# Tuning a minibinder against dihydrofolate reductase

The target is bacterial dihydrofolate reductase: MLYSFVVAVASNGVIGRDNAVPWKIPEDMAFFKRVTMGKPMVMGRRTWDSIGHPLPGRTSIVVTTQREWPAPDGVLVAHSLKEARFFSELAGTVHGVDETSIIGGAEIFREALPFTNRIYFTEVHADIEGDVLFPAFDRSEWVESFREDCKASGDNPHDYSFVILERATALAE

The starting minibinder: MSDEDEDEFMERIKRAAKELLKKKGVKDPKSREKLLHMFVEIARKFLNGDDDAPEYLKKFRKLQ

In silico complex, binder last:
Amino acid sequence: MLYSFVVAVASNGVIGRDNAVPWKIPEDMAFFKRVTMGKPMVMGRRTWDSIGHPLPGRTSIVVTTQREWPAPDGVLVAHSLKEARFFSELAGTVHGVDETSIIGGAEIFREALPFTNRIYFTEVHADIEGDVLFPAFDRSEWVESFREDCKASGDNPHDYSFVILERATALAE
Amino acid sequence: MSDEDEDEFMERIKRAAKELLKKKGVKDPKSREKLLHMFVEIARKFLNGDDDAPEYLKKFRKLQ
């Protein structure tokens, strides 16, 4: 199973504030949908609460330590990333897919980084106030395989870039 | 993992497999039951520390 992150990160490293994404970029929402469609999605319980509903065409795998968390129909509950990886293999087998999207939050990204080989990294070109940061990682271990630079438009005041990072050791194989 | 944790994991696996097969539209009851049984047995291997358990799922997926 290929594990990939899907995340938008401000210039100052912020990915969230008060359990929400602190910007609205419709083009990034469309990119997220395109990248995640048909794939298992691994997320923490707070990220699930922020989305609030199952996303069509995708299988949600929610990681929580709450043993009695009342999972909605069609949501898979994992109590660890080890379990979430097994559920990803199960869902991938049923749907015929070999990639799983990891969509946050910060704790899930940090724990999953050692086994993740691709990041769909949207750069939001602004310093944004927030209390949730993307985890530190060694950028030299990653190769930029794609970049598209985009201008602010509509009600979005921020320039942004779609970037794909690939772990260098995975490319050498 | 305690015996109660293992039983709870197996129940979550059974529920997950049934929901995934229902959403995929596997309508033949015999095929659905065979797939469910296979997933349950692979999950039991995973619980028992068989490091190859995820690879059985991956191999099955590649034959699709």
């Amino acid at each position: 199973m290929l594990y990939s992150f899907v995340v938008a990160v401000a210039s100052n490293g912020v990915i969230g504030r008060d359990n929400a994404v602190p910007w609205k970029i419709p083009e990034d929402m469309a990119f997220f949908k395109r990248v995640t469609m048909g794939k298992p999605m691994v997320m923490g319980r707070r990220t699930w609460d922020s989305i609030g509903h199952p996303l069509p065409g995708r299988t949600s795998i929610v990681v929580t330590t709450q043993r009695e968390w009342p999972a909605p129909d069609g949501v898979l509950v994992a109590h660890s990333l080890k379990e979430a990886r097994f559920f990803s293999e199960l869902a991938g087998t049923v749907h015929g897919v070999d990639e799983t999207s990891i969509i946050g939050g910060a704790e899930i990204f940090r724990e999953a980084l050692p086994f993740t080989n691709r990041i769909y990294f949207t750069e939001v070109h602004a310093d944004i106030e927030g209390d949730v940061l993307f985890p530190a990682f060694d950028r030299s271990e990653w190769v930029e395989s794609f970049r598209e630079d985009c201008k602010a438009s509509g009600d979005n005041p921020h320039d942004y870039s779609f970037v794909i990072l690939e772990r260098a050791t995975a490319l050498a194989e | 993992m305690s015996d109660e944790d293992e039983d709870e994991f197996m129940e979550r696996i059974k529920r997950a497999a049934k929901e995934l097969l229902k959403k995929k539209g596997v309508k033949d009851p015999k095929s659905r039951e065979k797939l469910l049984h296979m997933f349950v047995e692979i999950a039991r291997k995973f619980l028992n520390g068989d490091d190859d358990a995820p690879e059985y799922l991956k191999k099955f997926r590649k034959l699709q």

Nothing here is measured in an experiment: all structures and effects on binding are computational predictions.

## Across the three helices

Problem: What happens if the binder takes M to A at position 1 and, in helix 2, A to M at position 43?

Solution: Predicted affinity falls sharply, and the model cannot place the binder reliably. The binder's M1 only grazes target E83, while its small A43 sits against target F86. Methionine may be too bulky there, though neither mutation is tested alone.

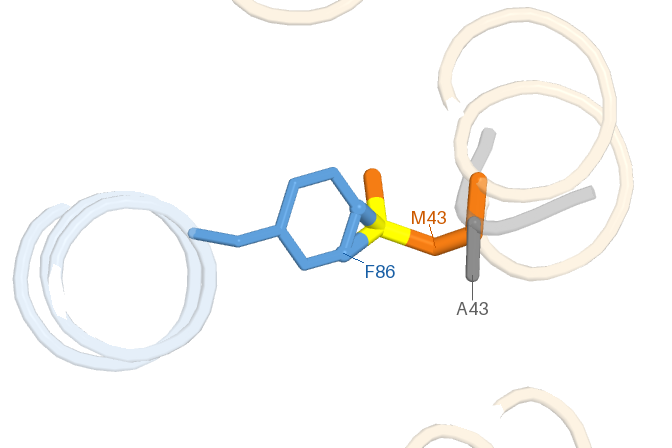
A to M at position 43 beside target F86, with the old side chain gray, the new one orange and target residues blue. Throughout, dashed lines are the polar contacts of just the one model drawn; the text goes by what most predictions agree on, which may be fewer bonds.

Problem: How does helix 1 respond to F to L at position 9 and L to V at position 20?

Solution: Predicted affinity hardly moves, so the starting design stays. L9 meets target E83 just as F9 does. The shorter V20 keeps target A91 and V94 but gives up T59 and L90. New polar contacts, including a salt bridge from binder E8 to target R67, may compensate.

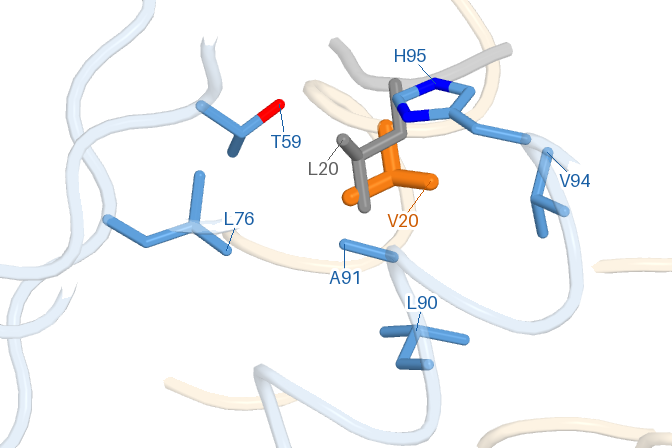
L to V at position 20, with target T59, L90, A91 and V94.

Problem: What comes of K to R at position 58, in helix 3?

Solution: Predicted affinity rises, making this candidate the best design so far. Lysine brushes target M1, E89 and T93, and arginine only M1 and E89, so the contacts do not explain the gain. Arginine's broad, positively charged tip may be a better neighbour for the acidic E89.

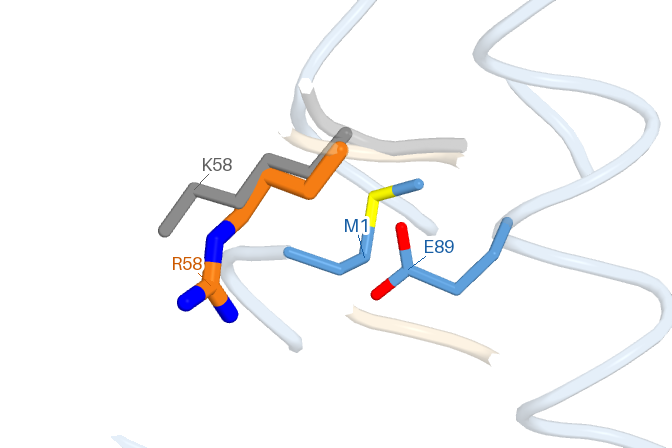
K to R at position 58, near target M1 and E89.

Problem: Next come L to I at position 20 and, in helix 3, R to Q at position 61. What do you expect?

Solution: The pair makes predicted affinity fall, and is dropped. I20 keeps leucine's partners and adds target L76 and H95. R61, however, forms salt bridges with target E89 and D98 and hydrogen bonds to T93 and the E89 backbone, whereas neutral Q61 merely rests on T93. Losing that network is the likelier cause.

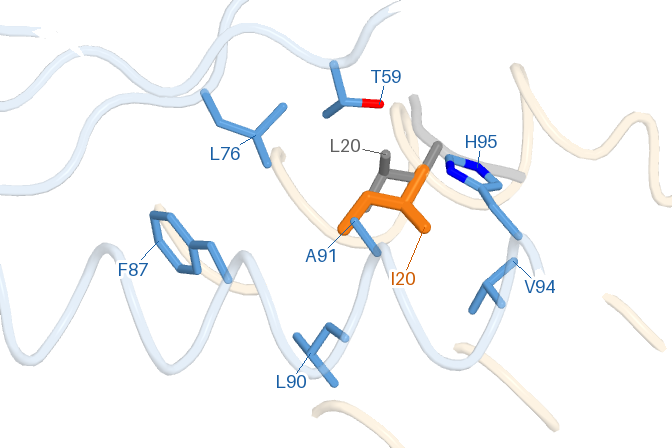
L to I at position 20, among target L76, L90, A91, V94 and H95.

Problem: What about E to K at position 4, D to E at position 5 and I to V at position 42?

Solution: Predicted affinity falls, and none is kept. Position 4 has no lasting contact with the target, position 5 skims target R67 either way, and V42 meets target F86 as I42 does. These contacts offer no explanation.

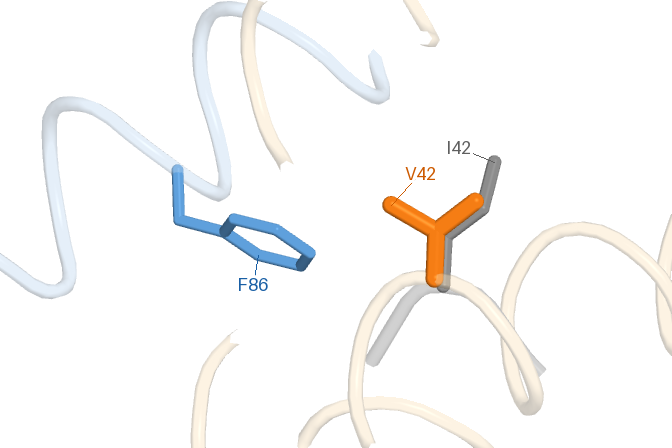
I to V at position 42, beside target F86.

## Helix 3 and its partners in helix 1

Problem: Where do F to N at position 9 and L to V at position 57 take the design?

Solution: Predicted affinity falls steeply, and no trustworthy complex emerges. In the best design so far, F9 touches target E83, while L57 lies across target F86, E89 and L90. Valine is shorter and less suited to a helix, and asparagine is also a poor helix former, so either could be responsible.

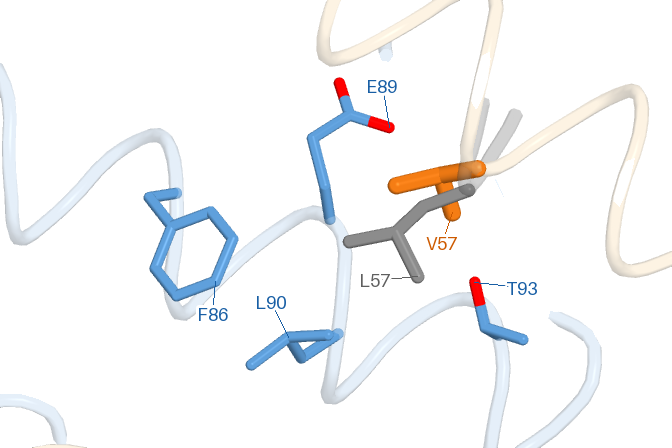
L to V at position 57, with target F86, E89, L90 and T93.

Problem: What does R to Q at position 61 do by itself?

Solution: It brings a large fall in predicted affinity and is discarded. Glutamine touches target T93 and hydrogen-bonds to the V97 backbone, but the salt bridges to E89 and D98 are gone. This acidic site appears to need arginine's charge and reach. The milder fall in the earlier pairing hints that I20 offsets some of the loss.

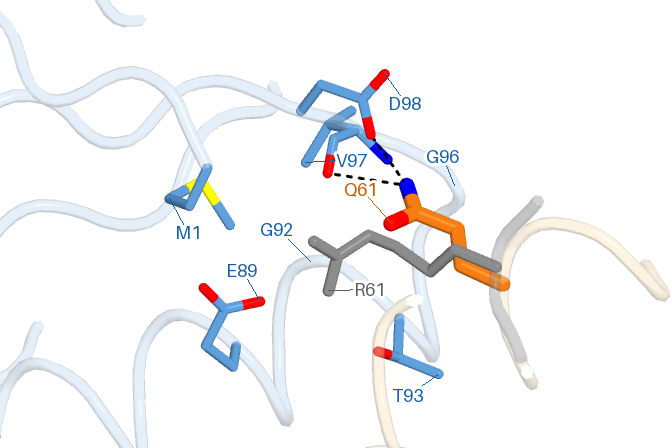
R to Q at position 61, with target E89, T93, V97 and D98.

Problem: How does the binder fare with F to E at position 9 and P to V at position 54?

Solution: Predicted affinity is about the same, so the best design so far stands. E9 puts a negative charge near target E83, which should be unfavorable, while V54 touches target E89 as proline does. Either position 9 is forgiving, or gains such as a hydrogen bond from binder R12 to target H79 hide the cost.

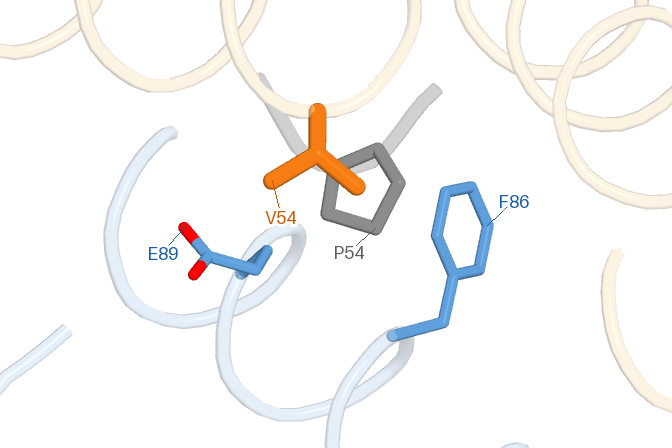
P to V at position 54, near target F86 and E89.

Problem: Suppose we make E to Q at position 8 and L to R at position 57. Which way does it go?

Solution: Predicted affinity falls a long way, and we keep neither. Q8 loses the salt bridge to target R67. R57 leaves target F86 and L90 to pair with E89 and D98, while the binder's R61 loses its bonds to E89. The new arginine seems to compete with the existing one, although the loss at position 8 may also count.

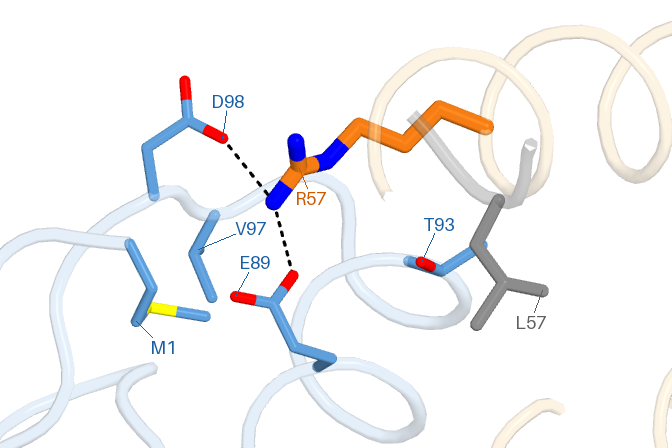
L to R at position 57, the old binder overlaid on the new pose, with target E89, T93 and D98.

Problem: What follows from E to Y at position 19, K to A at position 24 and P to F at position 54?

Solution: Predicted affinity rises, and all three enter the best design so far. E19 hydrogen-bonds to the backbone of target G74 but sits near the like-charged D73; Y19 removes that charge and lies against G74 and L76. F54 extends proline's contact with target E89 to R85 and F86, while A24 largely lets go of target V94. The aromatic rings plausibly help by burying more surface, but the credit cannot be divided.

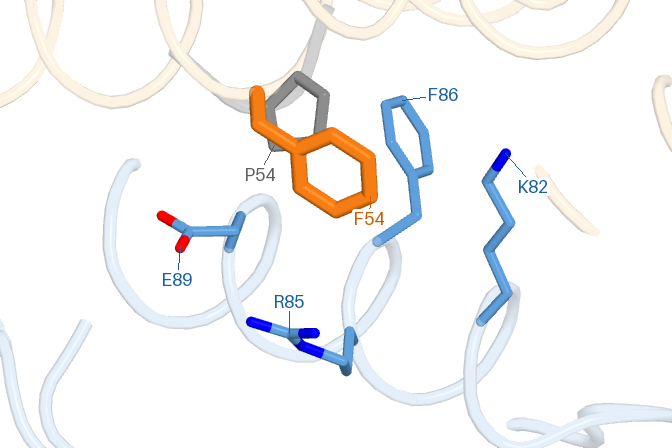
P to F at position 54, with target K82, R85, F86 and E89.

## Around the target's F86

Problem: What is the effect of I to V at position 42 alone?

Solution: Predicted affinity holds steady, and isoleucine stays. Both side chains reach target F86, so the extra methyl group seems dispensable. Backbone hydrogen bonds from binder L20 to target H95 and from binder L57 to target T93 disappear at no evident cost.

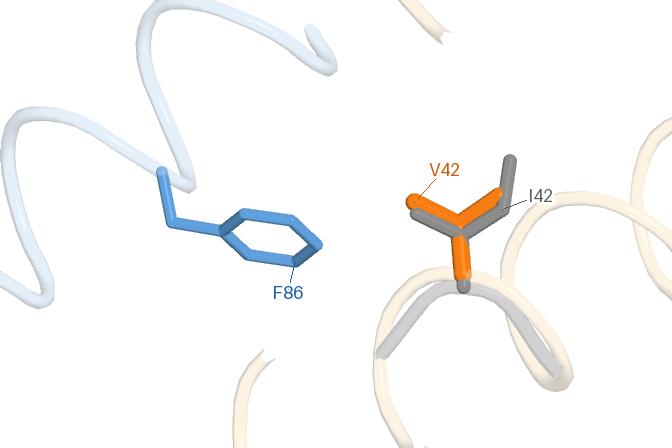
I to V at position 42, next to target F86.

Problem: And L to K at position 57, with nothing else changed?

Solution: A fall in predicted affinity rules this candidate out. Lysine gains a salt bridge to target E89 and still touches T93, but abandons F86 and L90. As with arginine, an added charge pair apparently cannot replace leucine's nonpolar fit.

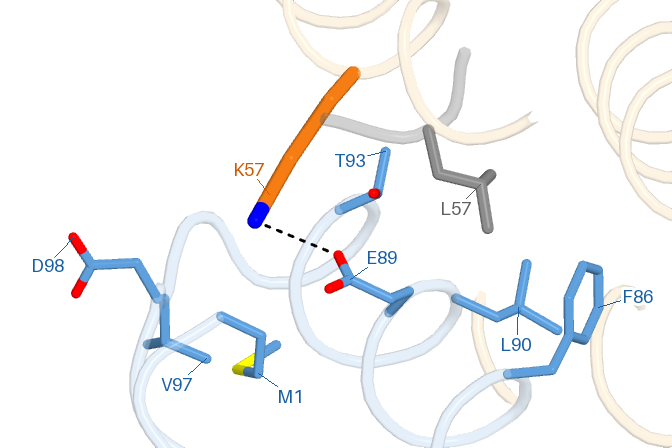
L to K at position 57, with target F86, E89, L90 and T93.

Problem: What if we combine R to M at position 12, in helix 1, with F to E at position 54?

Solution: Predicted affinity falls heavily, leaving the binding mode uncertain and the candidate rejected. R12 forms a salt bridge with target E83 and hydrogen bonds to H79 and the V77 backbone, which methionine cannot reproduce. E54 would replace the ring covering target F86 with a negative charge beside E89. Either could account for the loss.

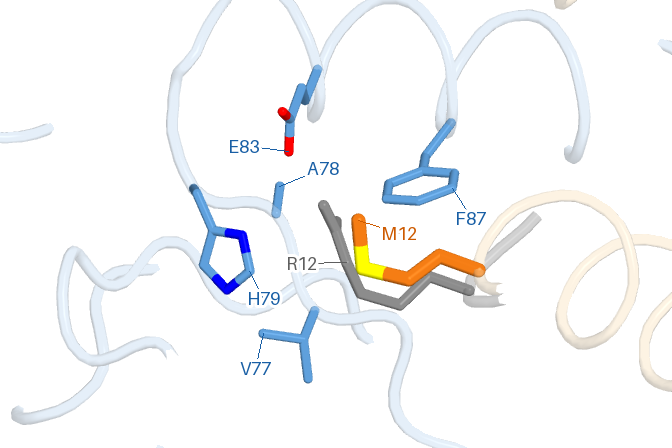
R to M at position 12, with target V77, H79 and E83.

Problem: How does helix 3 take A to F at position 53 and L to Y at position 57?

Solution: The fall in predicted affinity is large, so both are set aside. F53 presses on target F86, which alanine hardly reaches, but Y57 and the binder's F54 both lose that ring. Binder R58 also loses the salt bridge it has by now formed with target E89. The added bulk probably crowds out useful neighbours.

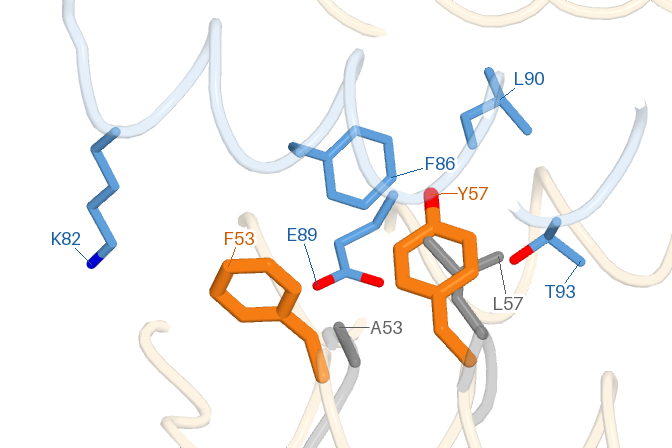
L to Y at position 57 and A to F at position 53, with target F86, E89, L90 and T93.

## Helices 1 and 2

Problem: What do I to V at position 13 and K to L at position 45 achieve?

Solution: Predicted affinity rises, and both mutations are carried forward. V13 keeps isoleucine's contacts with target F86 and F87, and binder F9 now reaches both rings, perhaps because valine leaves room. Position 45 stays clear of the target, so any contribution from leucine is presumably indirect. The two effects are not separated.

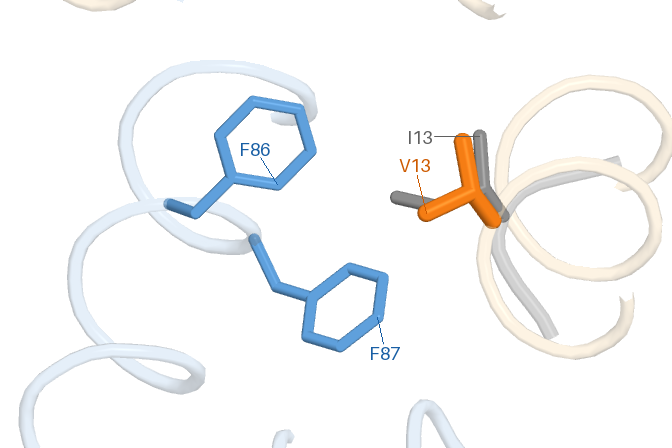
I to V at position 13, against target F86 and F87.

Problem: In this new setting, what does I to V at position 42 do?

Solution: It leaves predicted affinity essentially unchanged and is not adopted. Either side chain now only grazes target F86. Binder L57 loosens from target F86 and L90 without a penalty, a caution against reading too much into any single modelled contact.

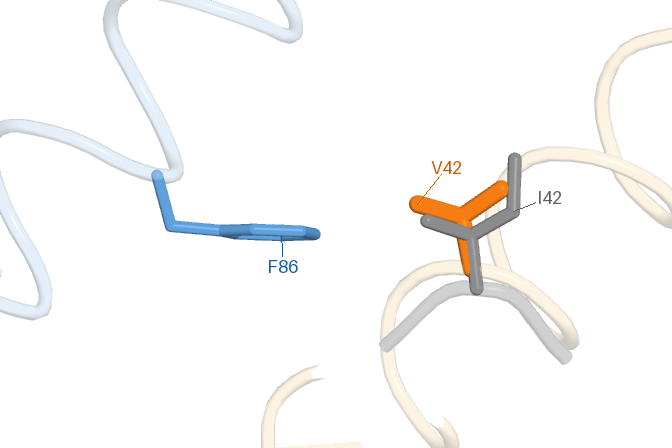
I to V at position 42, near target F86.

Problem: What about D to E at position 5 on its own?

Solution: Predicted affinity stays level, and aspartate remains. Both acids form a salt bridge with target R67, and glutamate's extra contact brings no clear benefit. Since this mutation and valine at 42 are each neutral alone, E to K at position 4 becomes the suspect in their earlier joint loss, though the backgrounds differ.

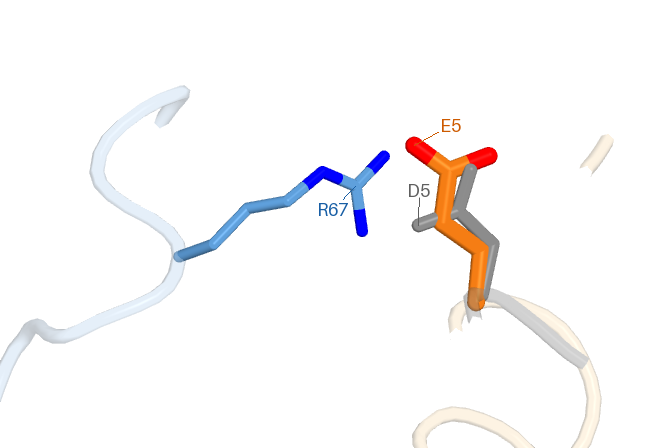
D to E at position 5, beside target R67.

## The whole interface

The best design overall carries V13, Y19, A24, L45, F54 and R58. Its predicted affinity is far above that of the starting design, and its interface is modelled with confidence.

Its sequence: MSDEDEDEFMERVKRAAKYLLKKAGVKDPKSREKLLHMFVEIARLFLNGDDDAFEYLRKFRKLQ

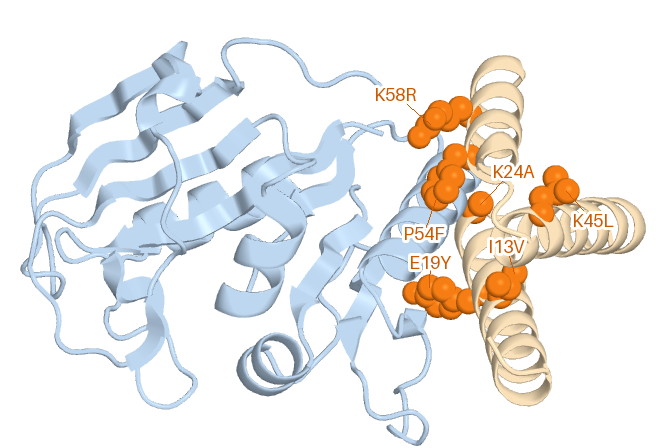
The final complex, target pale blue and binder pale orange, with side chains that differ from the start as orange spheres.

The predictions favor a well-fitted nonpolar cover for the target helix bearing F86, F87, L90 and V94. The binder supplies it through V13, A16, L20, F39, A43, F46 and L57, with F9 alongside and the aromatic Y19 and F54 extending the edges. Leucine is preferred at 57: every candidate that replaces it loses predicted affinity, although only lysine is tested alone.

Around that cover, the predictions favor complementary charges. The clearest case is binder R61, bridging target E89 and D98, with R58 beside it. Binder R12 pairs with target E83, though its importance is not isolated, and either acid at position 5 serves target R67. Positions 9, 20 and 42 allow some variation.

The predictions argue against removing the charge at 61 or introducing one at 57. Less certainly, they also discourage an acid at 54 and extra bulk at 43, 53 or 57, where the space around target F86 appears already filled.